# Shaping a minibinder against the antitoxin HicB

The surface this binder covers on the Kineosporia antitoxin HicB consists of beta strands and a neighbouring helix, with aromatic and aliphatic side chains bordered by charged ones. The binder, a 90-residue miniprotein, meets it with its third and fourth helices.

Target sequence: MTSVDVTVEVSAQREGKWWVLRMADGVTQAKSLGDVDEMVRDYVSLMRDVPAERVRVDLVSIDPGSGMAVQVEGAKRAQEEAEQAQKVAARAIRDTAKALKQSGLAGLEVARVLGVSPQRVSQLIKKDA

Starting binder: DIEEALRRLLERLEDESPEEVFDEAIFVVRRNSREEARRFLKELYRYQERLFRRLEEEGEDGEEVEELYRKIDALFELAARIRRELRRRE

The two are predicted to dock like this:
Amino acid sequence: MTSVDVTVEVSAQREGKWWVLRMADGVTQAKSLGDVDEMVRDYVSLMRDVPAERVRVDLVSIDPGSGMAVQVEGAKRAQEEAEQAQKVAARAIRDTAKALKQSGLAGLEVARVLGVSPQRVSQLIKKDA
Amino acid sequence: DIEEALRRLLERLEDESPEEVFDEAIFVVRRNSREEARRFLKELYRYQERLFRRLEEEGEDGEEVEELYRKIDALFELAARIRRELRRRE
């Protein structure tokens, strides 16, 4: 009925020839990132006396060594910021389209002001509740 | 007692080459039951965790930190060898 699923969050950090695999309550290692699941499952299975196949490994962070972690995080942050900016812009355009329509503009006038198609204005004004 | 055997082997890492310690560890594993060998590996992992905690306390400079990294590297290799031996015995 109830199966034991152990989920372990793992952070990998390159140290010399090893990836050091850190968990909340333990540490182990792998020579390759491709071995992380196997190595962590074996470690947790041994240390907690559970079957390895019931261990789920969640690799939440990979630090490839000095200098490169900063560059990787910077690139990810820039991508996330672009995604958030797109979400904010979409909300702002939707709110503005609704406000323009409420102020008395026809849909075609709203489209001209916002620089979007009339079809897009219809979608933006559509009630979403 | 297998935990005591491990403790003596780890003390030898201070004074001996890792290869000699590896050979003795495998000899101990081979002469004991599968369950005793698993306990040996568990204690090895517990010792390894203590070394990592010491690294976090010492920071990143000095000869003591370099020595801890050398020990940890040796322990990673030793654990790999014990795991291979346990799989061989099935």
């Amino acid at each position: 009925m109830t199966s034991v699923d152990v989920t372990v969050e793992v952070s990998a950090q390159r140290e010399g020839k090893w990836w050091v695999l850190r968990m909340a309550d333990g540490v182990t290692q792998a020579k390759s990132l491709g071995d992380v699941d196997e190595m962590v499952r074996d470690y947790v299975s041994l240390m907690r006396d559970v079957p390895a196949e019931r261990v789920r490994v969640d690799l939440v962070s990979i630090d490839p060594g000095s200098g490169m972690a900063v560059q990787v995080e910077g690139a990810k942050r820039a991508q996330e910021e672009a995604e958030q900016a797109q979400k904010v812009a979409a909300r702002a355009i939707r709110d503005t389209a609704k406000a323009l329509k409420q102020s008395g503009l026809a849909g075609l006038e709203v489209a001209r002001v916002l620089g979007v198609s009339p079809q897009r204005v219809s979608q933006l004004i559509k009630k979403d509740a | 007692d297998i935990e005591e055997a491990l403790r003596r082997l780890l003390e030898r890492l201070e004074d001996e080459s890792p290869e000699e310690v590896f050979d003795e560890a495998i000899f101990v594993v081979r002469r004991n039951s599968r369950e005793e060998a698993r306990r040996f590996l568990k204690e090895l992992y517990r010792y390894q965790e203590r070394l990592f905690r010491r690294l976090e306390e010492e920071g990143e400079d000095g000869e003591e930190v370099e020595e801890l990294y050398r020990k940890i590297d040796a322990l990673f290799e030793l654990a790999a060898r014990i795991r291979r031996e346990l799989r061989r015995r099935e």

All structures and rankings here come from computation, and none reflects a measured affinity. Each trial makes substitutions in the template, the best design so far, and is compared with it.

Initially, binder R38, L41, K42 and Y45 gather around target L46, while Q48 and F52 reach the target strands. From the fourth helix, Y69, D73 and F76 also face the strands, and R83 pairs with target D42.

## Trial 1

Substituting K to Y at position 42, Y to S at 45, F to K at 76 and E to W at 77 ranks lower. The pose shifts: positions 42 and 45 leave target L46 and M47 for the region around G26, and K76 keeps only target Q29. Lost hydrophobic packing is a plausible cause.

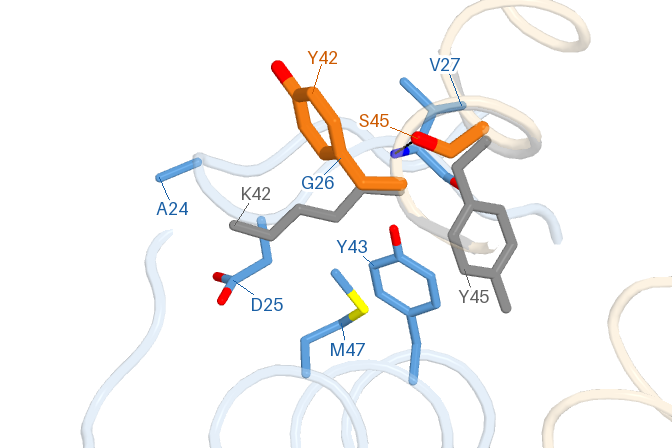
K to Y at 42 and Y to S at 45 near target G26, V27 and M47, with the old binder overlaid on the new pose (old side chains gray, new orange, target residues blue). Throughout, dashed lines are the polar contacts of just the one model drawn; the text goes by what most predictions agree on, which may be fewer bonds.

## Trial 2

R to F at position 38, E to Q at 49, D to N at 73 and F to Y at 76 rank lower together. F38 and N73 are uncharged, so the salt bridges to target D49 and K17 disappear. Y76 trades target V20 for K31 and M39, and the new contacts apparently do not compensate.

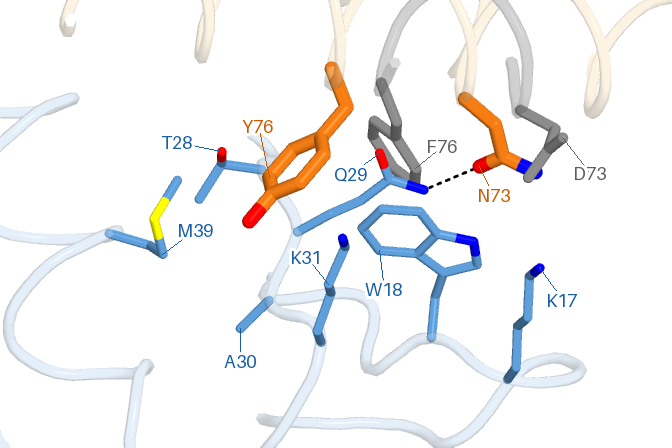
F to Y at 76 and D to N at 73, with target K17, W18, Q29 and K31.

## Trial 3

The ranking holds level with R to K at position 38, F to I at 52, G to P at 59 and F to G at 76. In a shifted pose, I52 still covers target V20 and V27, while G76 only grazes target Q29. A ring at 76 therefore seems dispensable.

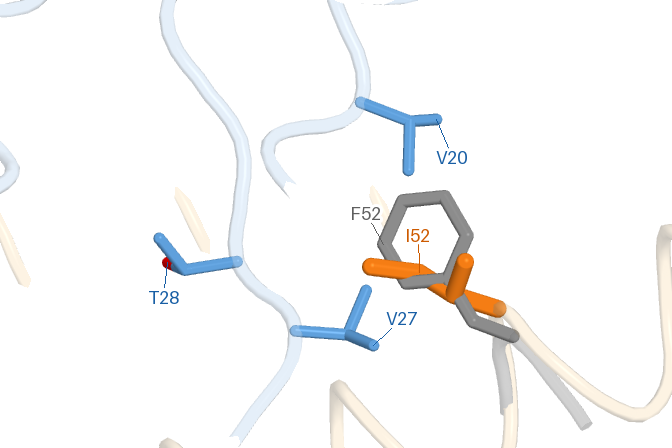
F to I at 52 beside target V20, V27 and T28, with the old binder overlaid on the new pose.

## Trial 4

R to A at position 38, Q to Y at 48, E to R at 49 and F to T at 76 rank far lower. No reliable complex is predicted. The replaced residues bonded to target D49, V27, Y43 and Q29, but which loss matters is unclear.

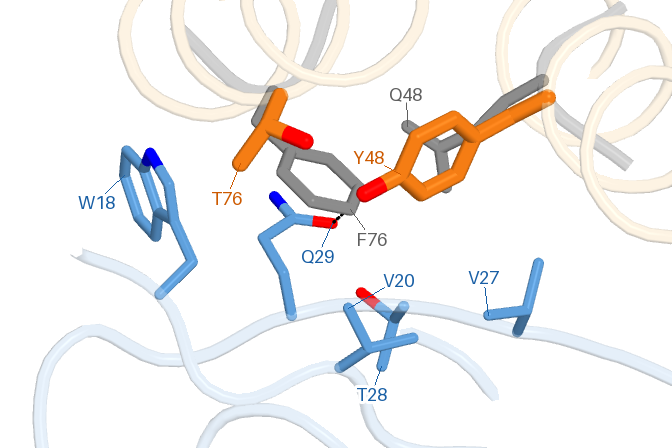
F to T at 76 and Q to Y at 48, with target W18, V27 and Q29.

## Trial 5

With L to T at position 41 and D to H at 73, the design ranks about the same. The smaller T41 still reaches target L46. H73 rests against target E15 instead of bonding to K17 and W18, suggesting that those bonds are replaceable.

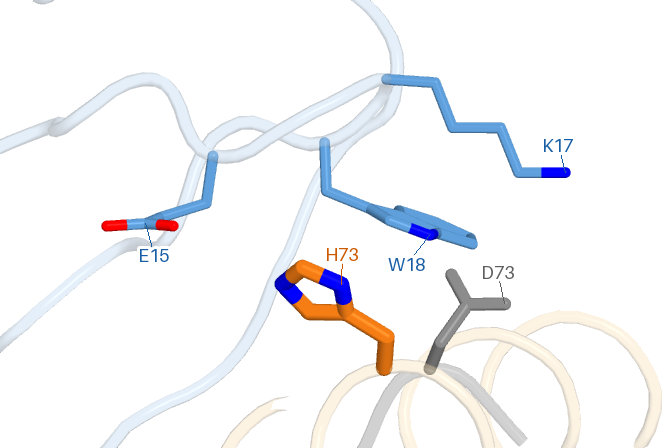
D to H at 73, with target E15, K17 and W18.

## Trial 6

Pairing F to Y at position 76 with R to M at 83 ranks lower. Y76 moves off target W18 and V20 toward K31 and M39. M83 touches target D42 but has no charge to pair with it. Either change could be responsible.

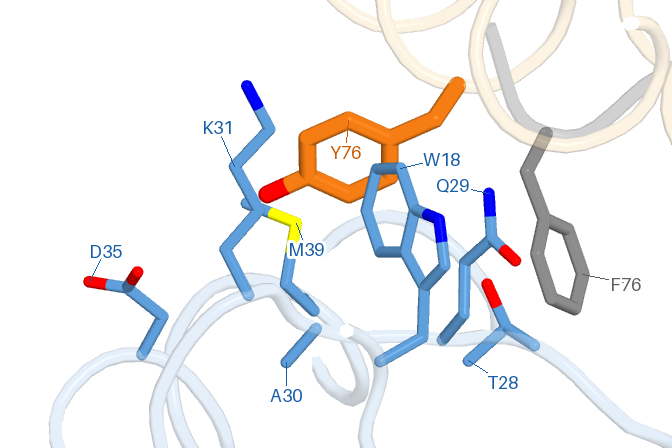
F to Y at 76, with target W18, Q29, K31 and M39.

## Trial 7

A far lower rank follows L to F at position 41, K to I at 42, F to Y at 76 and A to Y at 79. The binder's placement becomes uncertain. Added bulk may crowd the interface, and isoleucine cannot reproduce the salt bridge from binder K42 to target D49.

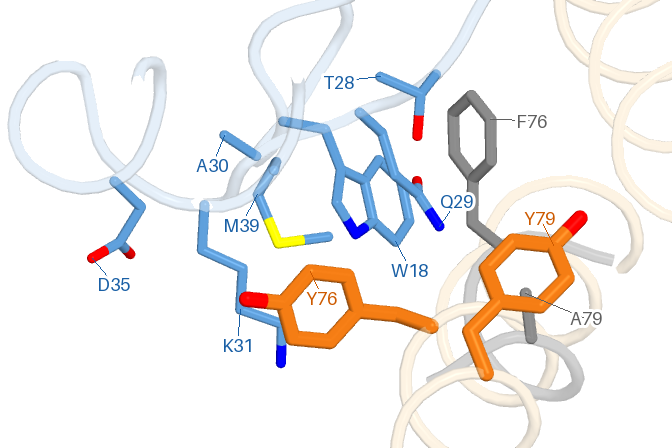
F to Y at 76 and A to Y at 79, with target W18, Q29 and M39.

## Trial 8

R to T at position 38, K to I at 42, Y to H at 45 and E to L at 49 rank far lower. No trustworthy pose emerges. All the original residues faced target Y43, L46, M47 or D49, so this patch probably loses both packing and charge pairing.

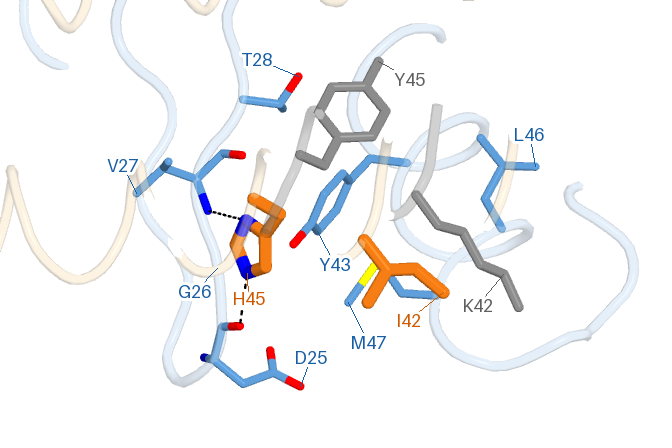
Y to H at 45 and K to I at 42, with target Y43, L46 and M47.

## Trial 9

The variant with K to P at position 42, R to E at 46, F to V at 52 and Y to F at 69 ranks far lower. Its docking is unresolved. Proline may distort the third helix, and F69 lacks the hydroxyl for bonding to target E15.

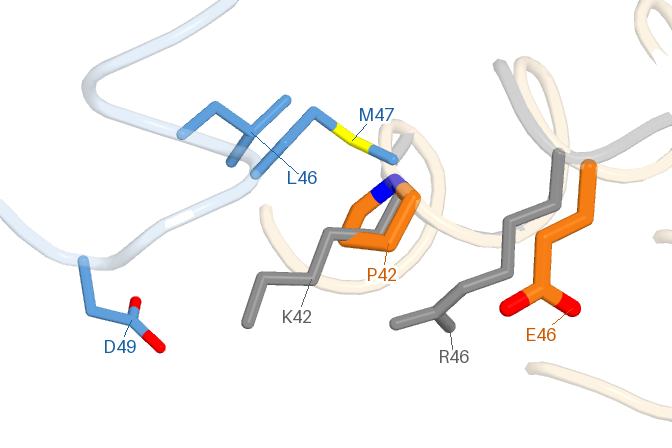
K to P at 42 and R to E at 46 near target L46, M47 and D49, with the variant overlaid on the template's pose.

## Trial 10

K to L at position 42 and Y to D at 45 rank far lower. Again the prediction settles on no dependable arrangement. Leucine removes the charge facing target D49, while aspartate replaces a ring lying on target Y43, L46 and M47. Burying a carboxylate there is likely costly.

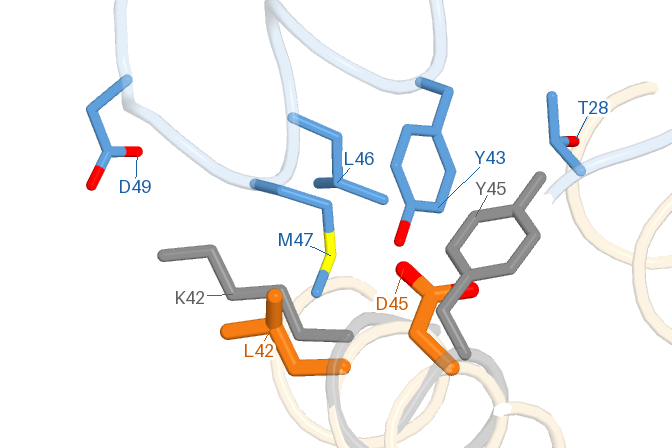
Y to D at 45 and K to L at 42 near target Y43, L46, M47 and D49, with the variant overlaid on the template's pose.

## Trial 11

L to K at position 41 with Q to N at 48 ranks higher and becomes the template. Lysine suits this boundary between nonpolar and acidic surface: it packs against target L46 and forms a salt bridge with target D42, which binder R83 gives up. The shorter N48 hydrogen-bonds to target Q29 instead of the V27 backbone. Either substitution may supply the gain.

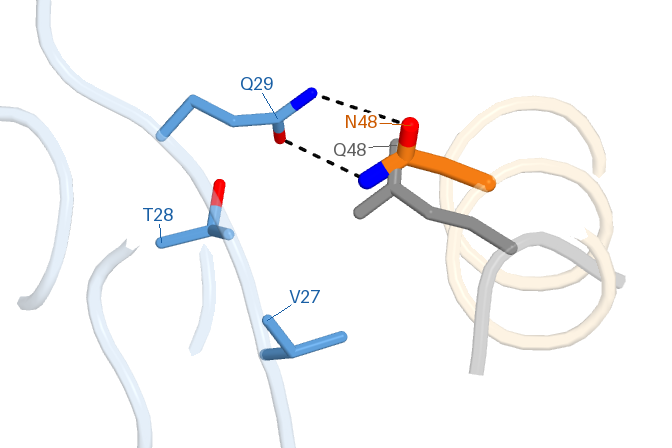
Q to N at 48, with target V27, T28 and Q29.

## Trial 12

Y to F at position 45, Y to K at 69, A to I at 79 and A to I at 80 rank higher, and all carry forward. F45 loses a hydrogen bond to target D42 but stays on Y43, L46 and M47, suggesting that the ring matters more than the hydroxyl. I80 adds packing on target W18, and binder R83 gains a salt bridge to target E38. K69 gives up target E15 and W18, while I79 makes no lasting contact.

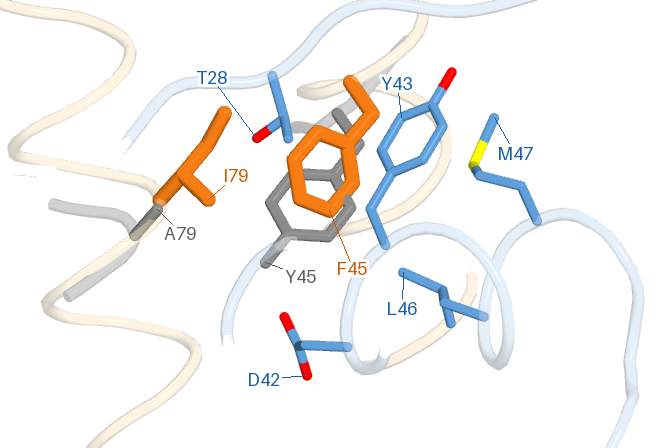
Y to F at 45 and A to I at 79, with target D42, Y43, L46 and M47.

## Trial 13

F to Y at position 52 and R to K at 87 leave the rank essentially unchanged. Y52 keeps its packing and hydrogen-bonds to target Q29, and K87 pairs with target E38. The added bonds bring no evident benefit, so the template stays.

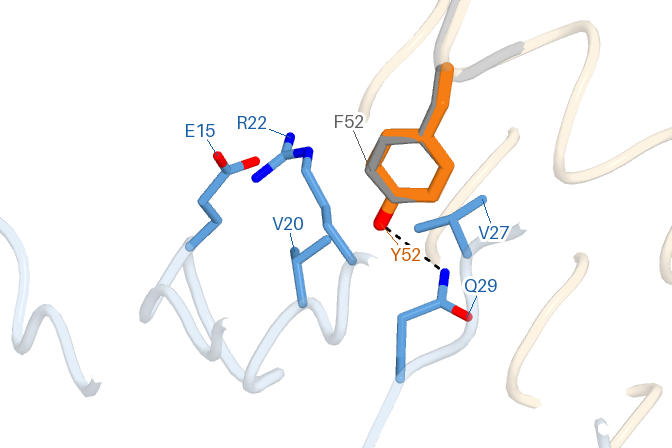
F to Y at 52, with target V20, V27 and Q29.

## Trial 14

Combining K to I at position 41, F to T at 45, F to Y at 52 and R to K at 83 ranks far lower. I41 forfeits the bridge to target D42, T45 misses target L46, and K83 loses target E38 and M39. Y52, tolerated before, now bonds to target E15 and R22. The thinner coverage of the target helix is the likelier problem.

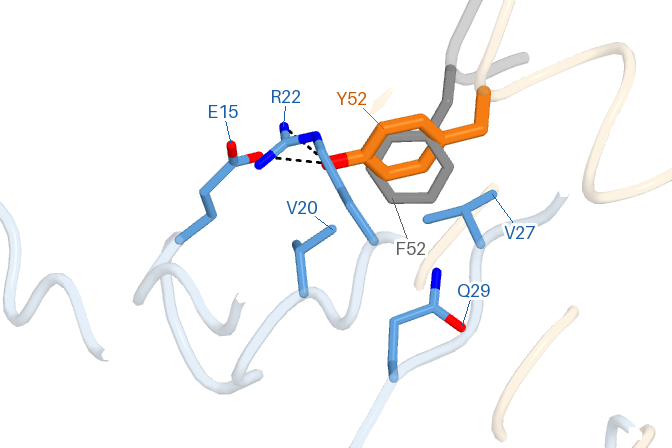
F to Y at 52, with target E15, V20, R22 and V27.

## Trial 15

R to Q at position 46, N to Y at 48, D to E at 73 and E to N at 77 rank far lower. Y48 retains a hydrogen bond to target Q29, but E73 loses the one to target W18. Binder K42 also parts from target D49, and I80 from W18. These scattered losses only partly explain so large a drop.

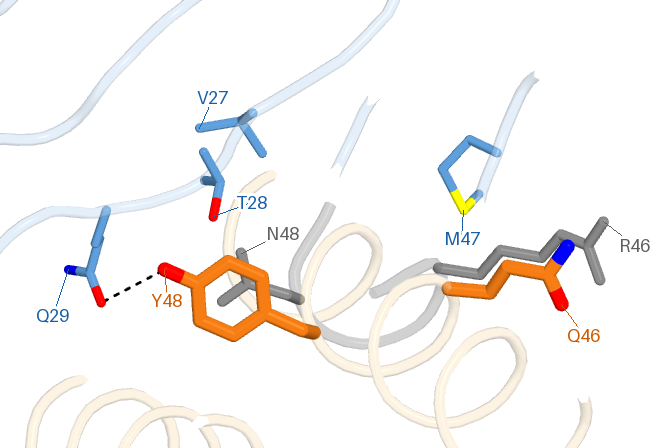
N to Y at 48 and R to Q at 46, with target T28, Q29 and M47.

## Trial 16

The rank hardly moves with E to Y at position 49 and D to L at 73. Y49 spreads over target D25, G26 and V27, and L73 lies against target W18. This packing may offset the lost bonds from binder K41, N48 and D73. The template is unchanged.

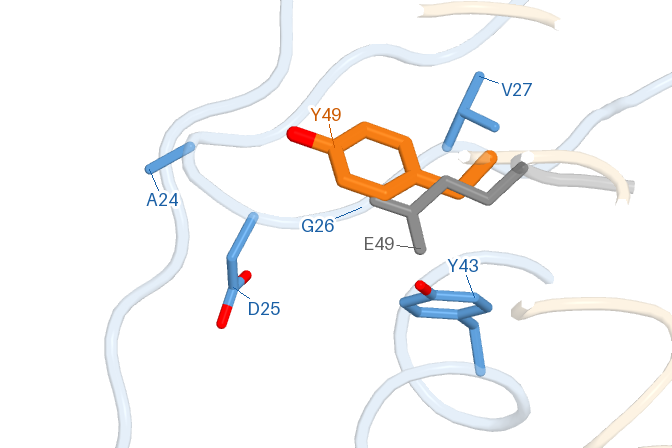
E to Y at 49, with target D25, G26 and V27.

## Trial 17

L to A at position 75, F to A at 76, I to Q at 80 and E to Q at 90 rank higher, giving a new template. A76 still touches target W18 and Q29, while Q80 packs on W18 and takes over the contact with M39. A75 and Q90 stay clear of the target. Removing the ring may let the fourth helix sit more comfortably, though no substitution is tested alone.

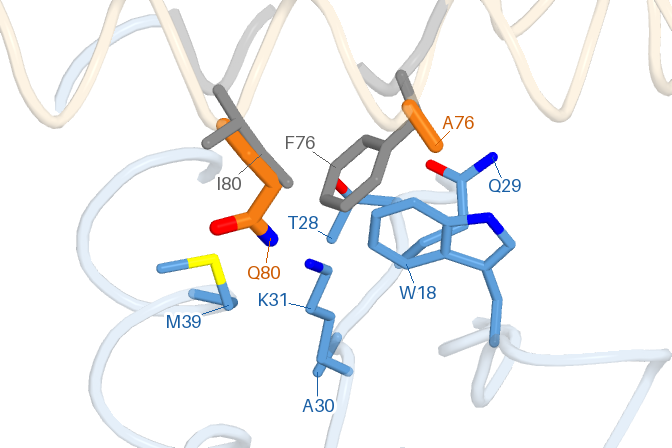
F to A at 76 and I to Q at 80, with target W18, Q29 and M39.

## What the target wants from a binder

The best design combines the substitutions of trials 11, 12 and 17. It ranks far higher than the start, with a confidently predicted interface.

Final binder: DIEEALRRLLERLEDESPEEVFDEAIFVVRRNSREEARRFKKELFRYNERLFRRLEEEGEDGEEVEELKRKIDAAAELIQRIRRELRRRQ

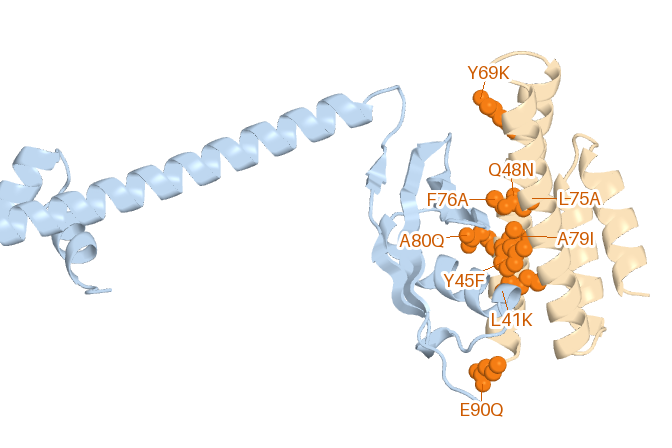
The final complex, with the target pale blue, the binder pale orange and side chains that differ from the start as orange spheres.

On the target helix, the predictions favor a large aromatic at binder position 45, covering target Y43, L46 and M47. Around it belong long, basic side chains: binder R38, K41 and K42 pack against target L46, K41 pairs with target D42, and R83 and R87 engage target E38.

On the strands, they favor hydrophobic packing from position 52 onto target V20 and V27, and a short amide at 48 facing target Q29. Target W18 is served by alanine at 76, glutamine at 80 and aspartate at 73, although 73 tolerates some alternatives.

The changes to avoid are replacing K42, putting small or polar residues such as serine, threonine, aspartate or histidine at 45, introducing tyrosine at 48 or 76, and replacing R83. Each appears only in lower-ranking designs, but always alongside other substitutions, so these preferences remain inferences.